# Shaping a nanobody against a MerR regulator

The target is a DNA-binding transcriptional MerR regulator from Bacteroidota, possibly a single domain of it: MNISKLRFWEEQFPSLNPKRDRSGDRKYTQEDINHLTEIVDLVENQGYTIEGAKRALEAKKRKKQEHQAIIDRLTEIKKFMQEIREGLDDKTDETLQSA

Starting nanobody (VHH), numbered sequentially along the chain: QVQLVESGGGLVQAGDSLRLSCAASGRTFYNNPMGWFRQALGKEREFVAVISSNDGSTYYTDSVKGRFTISRDNAKNTVYLQMNSLKPEDTAVYYCARLLSNDPKLYYNIHAAGYWGQGTQVTVSS

Predicted starting complex, target first:
Amino acid sequence: MNISKLRFWEEQFPSLNPKRDRSGDRKYTQEDINHLTEIVDLVENQGYTIEGAKRALEAKKRKKQEHQAIIDRLTEIKKFMQEIREGLDDKTDETLQSA
Amino acid sequence: QVQLVESGGGLVQAGDSLRLSCAASGRTFYNNPMGWFRQALGKEREFVAVISSNDGSTYYTDSVKGRFTISRDNAKNTVYLQMNSLKPEDTAVYYCARLLSNDPKLYYNIHAAGYWGQGTQVTVSS
């Protein structure tokens, strides 16, 4: 892929924004390469228009954020339930000692 | 996996007409805009005409307006370019293209074409 084509993709997809080195040259990270590959696959291989690919990427991002929020909530519930269980175990031990 | 095959080019005289055809194979034809570009000797490839996938709207470069008509037949996966009142300055290799956007601001941009045909020569003598 030549530089003119890269400029085109970066212009159309603001989420594709690689950092520049001191010479002004693009420094694509592995994450940038993965994102570019995803964009090109949607548009050139899966037949999306650019507009369609933008919507698909936004929908994917929203679902990932929703999924992560659910995971975060479940993690908090699990931690809380572990604290309750540990409190009950302490009370059980205290009761046995009294007896 | 998209293949575009142009046909219908040839040598004609000024004032003549030609009809170019572009047969698409492989992936879905009707989801993307289709267009024609041309490249004269020693020049960059330039936009000629596009037909939108949204509503079938057509757009033309100024030099061909009123003389060229783009159309599509979705049942045959084919795009046509009817070229009337041909002029020597229309001499070029004509390329069919599958475009990546229905945004008219991108129609003239060659990077907004995802796939190209092999081209068909049109030569107009005076």

Every structure and binding outcome here comes from prediction, and none has been measured.

## Design 1: N32→G

With N32→G in the binder's CDR1, predicted affinity is about the same. N32 only grazes the target loop of G47, Y48 and T49, and glycine keeps a faint touch on T49. Meanwhile, binder R98 gains a hydrogen bond to the backbone of target G47. The asparagine side chain seems to contribute little in this pose. The starting design remains the running best.

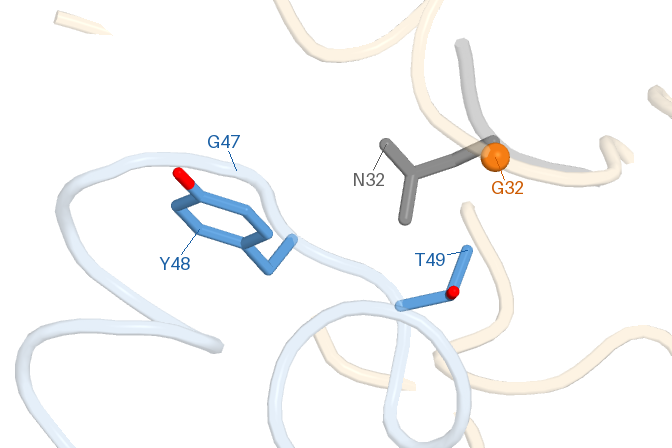
N32→G beside target G47, Y48 and T49, with the old side chain in gray, the new one in orange and target residues in blue. Throughout, dashed lines are the polar contacts of just the one model drawn; some don't hold up in repeat predictions, and the text doesn't count them.

## Design 2: L106→F

L106→F, in CDR3, is expected to hurt. Leucine rests against Q12 on a target helix, whereas the phenylalanine variant cannot be placed reliably on the target. Both side chains are hydrophobic, so the likely difficulty is shape: a broad, rigid ring may not fit where a smaller branched chain does. L106 stays.

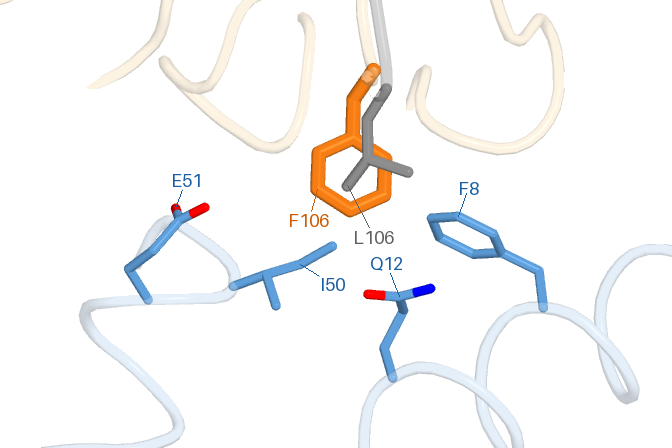
L106→F with target F8, Q12, I50 and E51.

## Design 3: N102→H + N109→W + H111→M

The CDR3 combination N102→H + N109→W + H111→M ranks far lower. In the running best, N102 brushes target T49 and E51, and N109 lies against target F8. H111 nestles among target S4, K5 and F8, with a backbone hydrogen bond to K5.

The variant has no dependable binding geometry. Tryptophan may crowd F8, and methionine lacks histidine's flat ring, but the loss cannot be assigned to one change. None is kept.

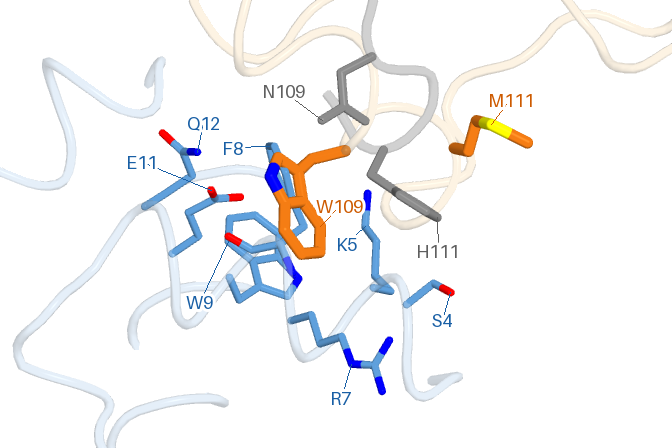
H111→M and N109→W laid onto the earlier design's pose, near target S4, K5, F8 and W9.

## Design 4: R98→A + H111→M + A113→D

With R98→A + H111→M + A113→D, all in CDR3, the nanobody is much less likely to bind, by the model. R98 originally skims target V43, E44 and G47, while A113 lies just within reach of target K5.

An aspartate near that lysine might seem attractive, but no trustworthy complex emerges to show a salt bridge. The set also removes a long, charged side chain and again takes the histidine ring away from target F8. Any of these could matter, and all are discarded.

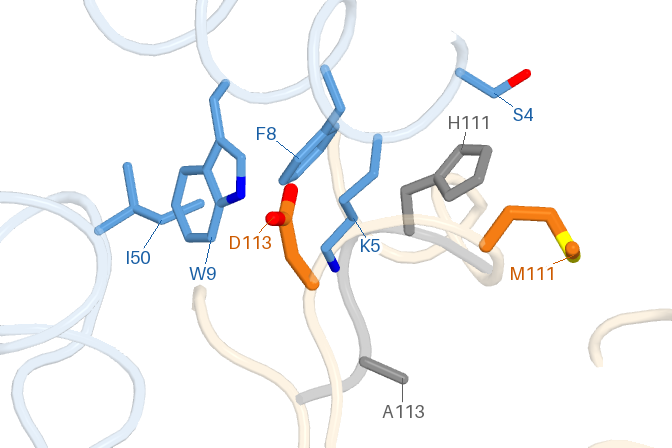
H111→M and A113→D laid onto the earlier design's pose, with target S4, K5, F8, W9 and I50.

## Design 5: N32→R + S101→K + H111→N

Predicted affinity is far lower for N32→R + S101→K + H111→N. In the running best, S101 of CDR3 hydrogen-bonds to target E51. Lysine offers that glutamate a complementary charge, but its much greater length may overshoot a partner that serine already reaches. Arginine adds bulk beside the target's G47 loop, and asparagine offers less surface to target F8 than histidine does. The variant's placement is too uncertain to separate these explanations, and the starting design stands.

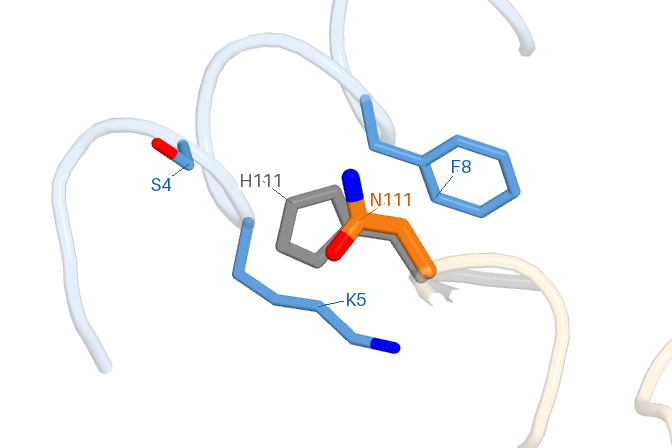
H111→N laid onto the earlier design's pose, beside target S4, K5 and F8.

## Design 6: L100→A

L100→A, in CDR3, ranks lower. Leucine fills a hydrophobic patch made of target W9, V43 and I50, and its backbone hydrogen-bonds to that of I50. With alanine, the model settles on no convincing pose. Alanine has the same backbone groups, so the result points to the missing side chain, whose nonpolar surface probably seats the loop. Leucine is retained.

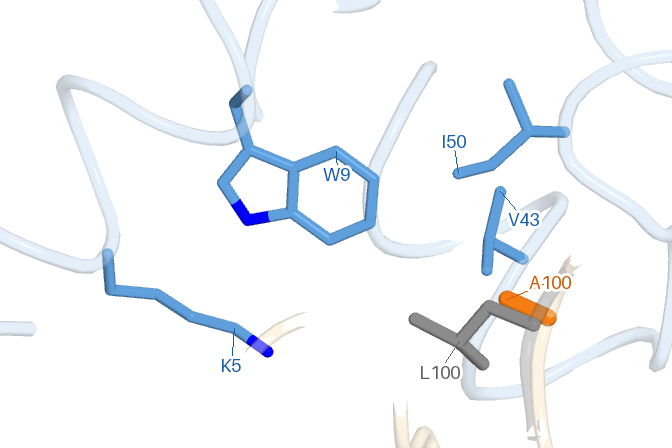
L100→A among target K5, W9, V43 and I50.

## Design 7: Y115→N

Y115→N, at the end of CDR3, is expected to help. Tyrosine leans on target E44 and hydrogen-bonds to its backbone, while asparagine makes no persistent contact with the target. Elsewhere, binder N32 gains a hydrogen bond to the backbone of target G47.

Removing the large ring may let CDR1 settle closer to the target loop. A residue can make plausible contacts without being the most suitable choice for its position. This design becomes the running best.

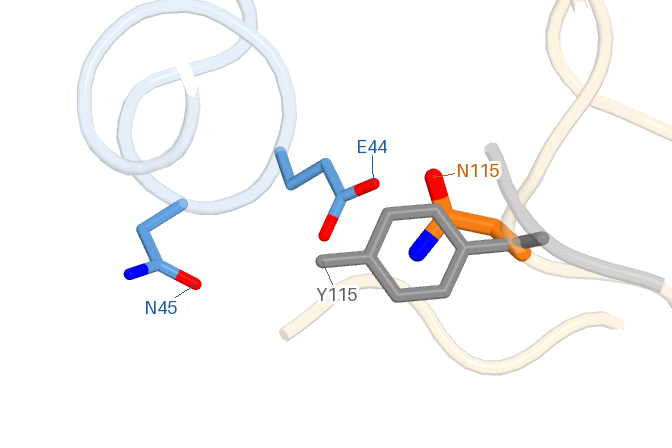
Y115→N near target E44 and N45.

## Design 8: L100→M + S101→N + A112→Q

Under L100→M + S101→N + A112→Q, predicted affinity is much lower. These CDR3 changes alter the leucine against target V43 and I50, the serine bonded to target E51, and the alanine against target F8. No reliable pose remains.

Methionine is hydrophobic but unbranched, asparagine moves the hydrogen-bonding groups outward, and glutamine puts a long polar chain where a methyl group sufficed. Each could disturb a close fit. Design 7 remains the running best.

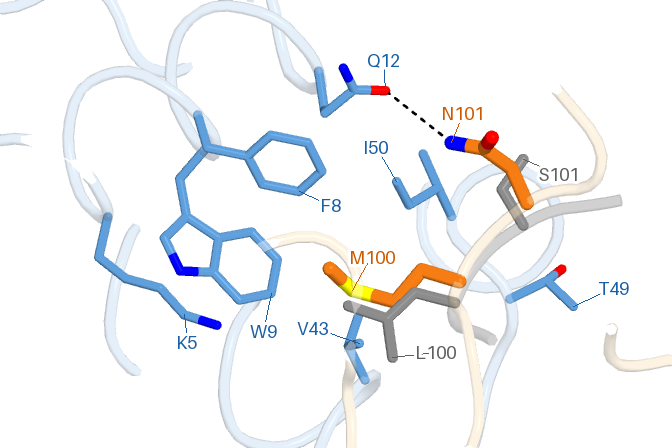
L100→M and S101→N with target F8, W9, V43, T49 and I50.

## Design 9: R27→N + D103→E + L106→F

R27→N + D103→E + L106→F ranks far below the running best. There, R27 of CDR1 hydrogen-bonds to the backbone of target N45, and D103 of CDR3 sits close to the like-charged target E51.

The variant's position on the target is unresolved. Asparagine lacks arginine's reach, and glutamate preserves the potential repulsion. L106→F, beside target Q12, is already unfavorable alone in Design 2, although the other changes may add to the loss. The set is dropped.

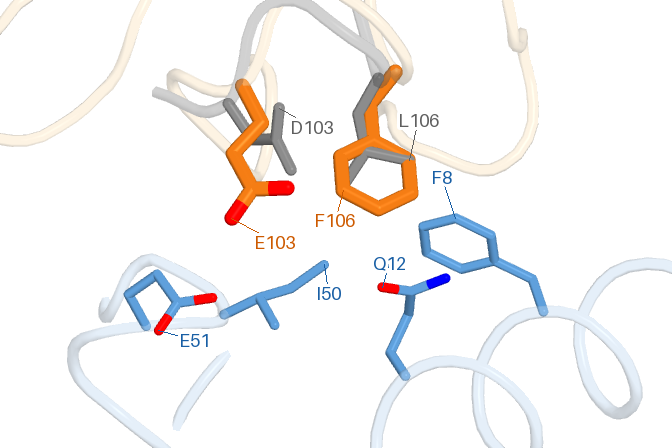
L106→F and D103→E with target F8, Q12, I50 and E51.

## Design 10: N32→Y + S53→A + I110→V

With N32→Y + S53→A + I110→V, the nanobody is more likely to bind, by the model. Y32 preserves the hydrogen bond to the backbone of target G47 and also lies against that residue. Glycine leaves its backbone exposed, which suits a flat aromatic ring. Binder N102 gains a backbone hydrogen bond to target E51, and binder N115 now bonds to the backbone of target E44.

Positions 53 in CDR2 and 110 in CDR3 have no lasting target contact before or after. Tyrosine is the most direct explanation, but its effect is not isolated. All three changes enter the new running best.

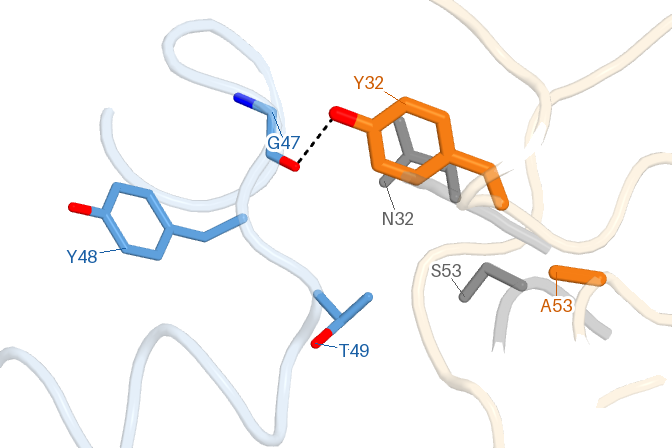
N32→Y and S53→A, with target G47, Y48 and T49.

## Design 11: Y108→R

Y108→R leaves predicted affinity essentially unchanged. Although this position belongs to CDR3, neither side chain engages the target consistently, which probably explains why exchanging an aromatic ring for a positive charge matters so little. Design 10 remains the running best, with Y108.

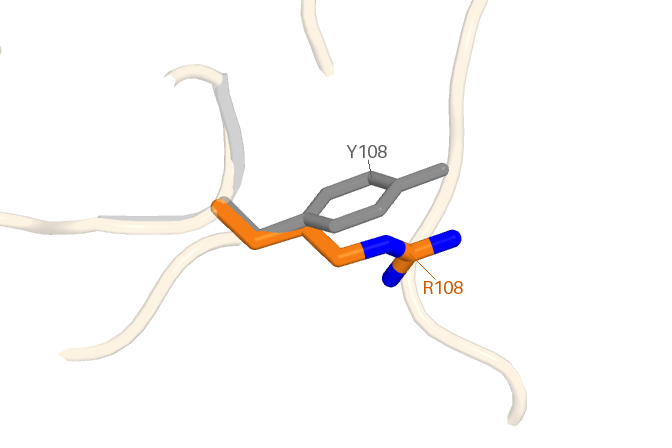
Y108→R, with no target residue close enough to be drawn.

## Design 12: R27→K + L100→D + N102→D

R27→K + L100→D + N102→D is expected to hurt badly. In the running best, R27 bonds to the backbone of target Q46, L100 covers target W9, V43 and I50, and N102 makes its backbone hydrogen bond to target E51.

The variant yields no credible complex. Aspartate at 100 would bury a charge in a hydrophobic patch, and aspartate at 102 would bring another negative charge toward E51. Both look more disruptive than arginine to lysine, though their shares are unknown. None is carried forward.

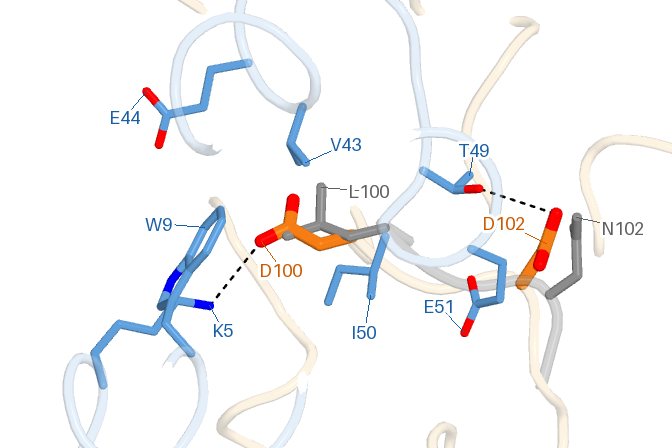
L100→D and N102→D with target W9, V43, T49, I50 and E51.

## Design 13: A113→V

A113→V ranks far lower. Valine, like alanine, makes only glancing contact with target K5. Farther away, the hydrogen bonds from binder R27 to the backbone of target Q46 and from binder N115 to that of target E44 disappear. The local contacts do not explain so large a loss, but a bulkier, branched residue may reshape CDR3 and shift the binder. Alanine stays.

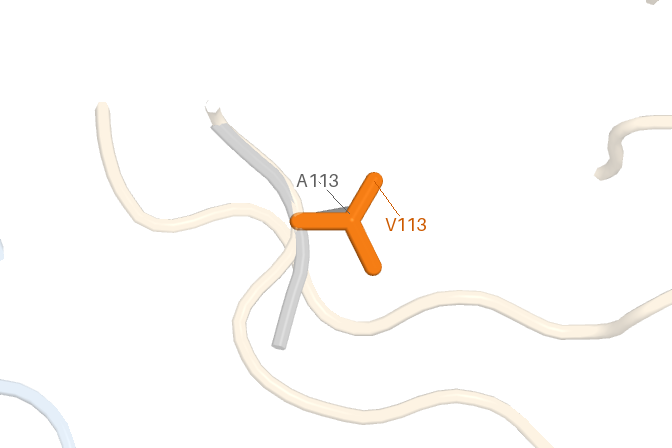
A113→V, with no target residue near enough to appear.

## Design 14: T28→N + P33→A + L99→M

For T28→N + P33→A + L99→M, predicted affinity is higher. Positions 28 and 33 in CDR1 and 99 in CDR3 make no sustained target contact in either form. Binder L106 regains its contact with target Q12, while binder R27 loses its bond to target Q46.

That exchange does not clearly account for the gain. The changes may act through loop shape, since removing a proline frees the backbone and position 99 adjoins L100. Together they give the new running best.

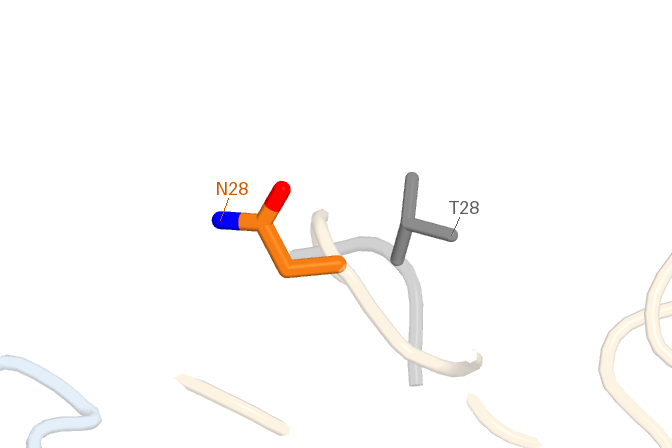
T28→N, with no target residue within drawing range.

## Design 15: L100→W

L100→W makes the nanobody far less likely to bind, by the model. Leucine's fit against target W9, V43 and I50 gives way to an uncertain pose. Tryptophan is hydrophobic, but its double ring is probably too large for the space. Together with the alanine result, this suggests that the patch selects for size as well as nonpolar character. L100 is kept.

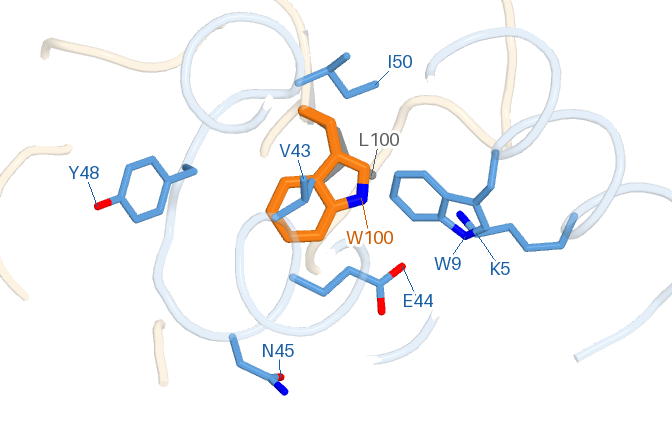
L100→W laid onto the earlier design's pose, among target K5, W9, V43, Y48 and I50.

## Design 16: Y32→H + S101→F + N102→Q

Y32→H + S101→F + N102→Q ranks much lower. Histidine shortens the side chain that lies on target G47 and bonds to its backbone. Phenylalanine removes the hydroxyl that meets target E51 and puts a nonpolar ring beside the charge. Glutamine lengthens a residue that by now only brushes target T49 and E51.

The model cannot dock this variant with confidence. S101→F looks the poorest chemical match, but it is not tested alone. Design 14 remains the running best.

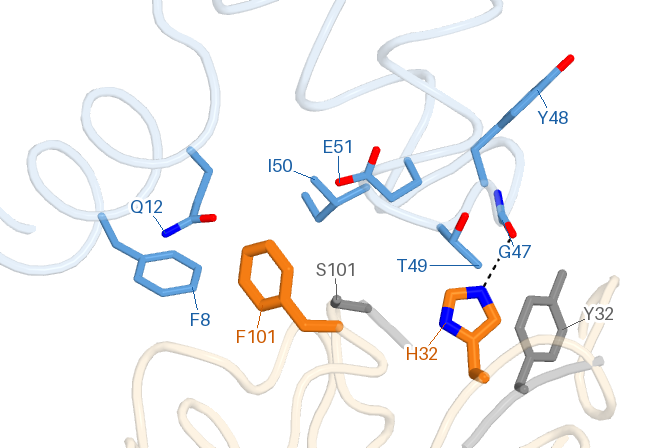
S101→F and Y32→H with target G47, Y48, T49, I50 and E51.

## Design 17: R98→T + S101→K + A112→W

R98→T + S101→K + A112→W gives a far lower predicted affinity. In the running best, R98 lies along target G47 and hydrogen-bonds to the backbones of target V43 and Y48, S101 bonds to target E51, and A112 touches target F8.

The variant adopts a different pose. T98 now bonds to E51, K101 bonds to the backbone of target Q46, and both K101 and W112 rest on Y48. Threonine cannot match arginine's reach, and the larger residues may not fit the original arrangement. The new contacts apparently fail to compensate, and the changes are set aside.

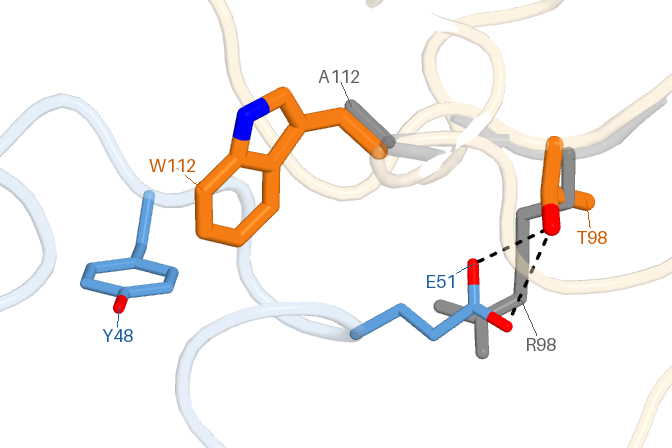
R98→T and A112→W with target Y48 and E51, the old binder laid onto the new pose.

## Design 18: A113→R

A113→R is expected to hurt severely. Alanine sits at the fringe of target K5, and with arginine no well-defined complex is found. Repulsion from the lysine may contribute, but uncharged valine also fares poorly here, as does the combination containing aspartate. Limited room is the simpler common explanation. A113 is retained.

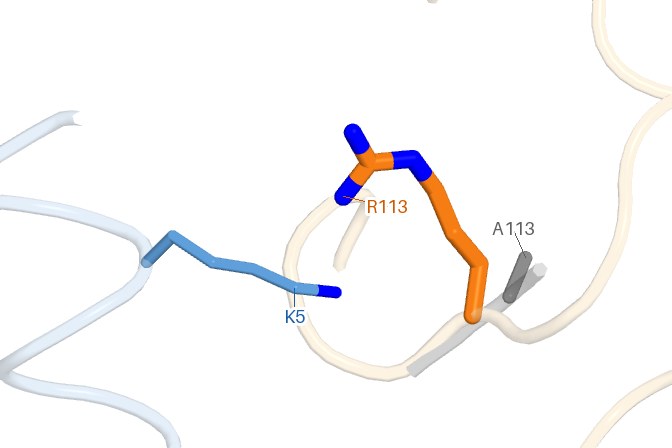
A113→R laid onto the earlier design's pose, beside target K5.

## The final design

Design 14 is the overall best. It ranks far higher than the start and has a confidently predicted interface. It carries T28→N + N32→Y + P33→A + S53→A + L99→M + I110→V + Y115→N.

Final sequence: QVQLVESGGGLVQAGDSLRLSCAASGRNFYNYAMGWFRQALGKEREFVAVISANDGSTYYTDSVKGRFTISRDNAKNTVYLQMNSLKPEDTAVYYCARMLSNDPKLYYNVHAAGNWGQGTQVTVSS

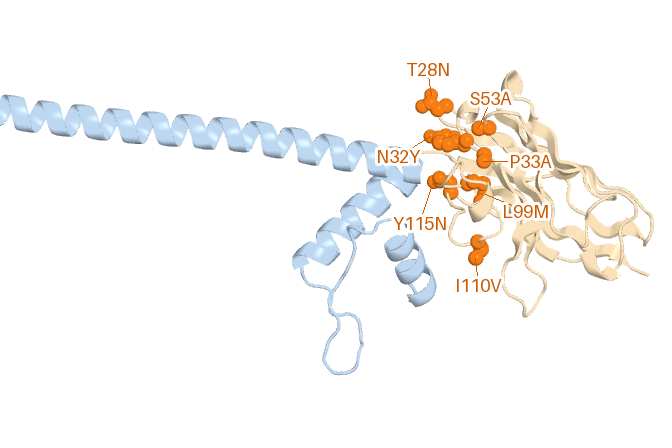
The whole final complex, with the target in pale blue, the binder in pale orange and side chains that differ from the start as orange spheres.

## What this target wants from a binder

The predictions favor a CDR3 built around a medium-sized hydrophobic side chain, L100, which fits target W9, V43 and I50 and pairs with the backbone of I50. Next to it, the small hydroxyl of S101 meets target E51. H111 offers a ring to target S4, K5 and F8, the compact A112 lies against F8, and L106 rests on Q12. The preferences at 101, 111 and 112 are less certain, because those positions change only in combinations.

Along target V43 to Y48, the model favors hydrogen bonds to exposed backbone. These come from the long R98, the aromatic Y32 lying on G47, and N115, which is preferred to tyrosine beside E44. Framework residue Q1 also touches target N45.

The predictions argue against shrinking or greatly enlarging L100, putting phenylalanine at 106, or adding bulk at 113. More tentatively, they disfavor charge in the hydrophobic patch, extra negative charge near target E51, and larger residues at 101 and 112. Positions with little or no target contact still deserve attention: 108 tolerates a very different side chain, whereas 113 appears to need a small one.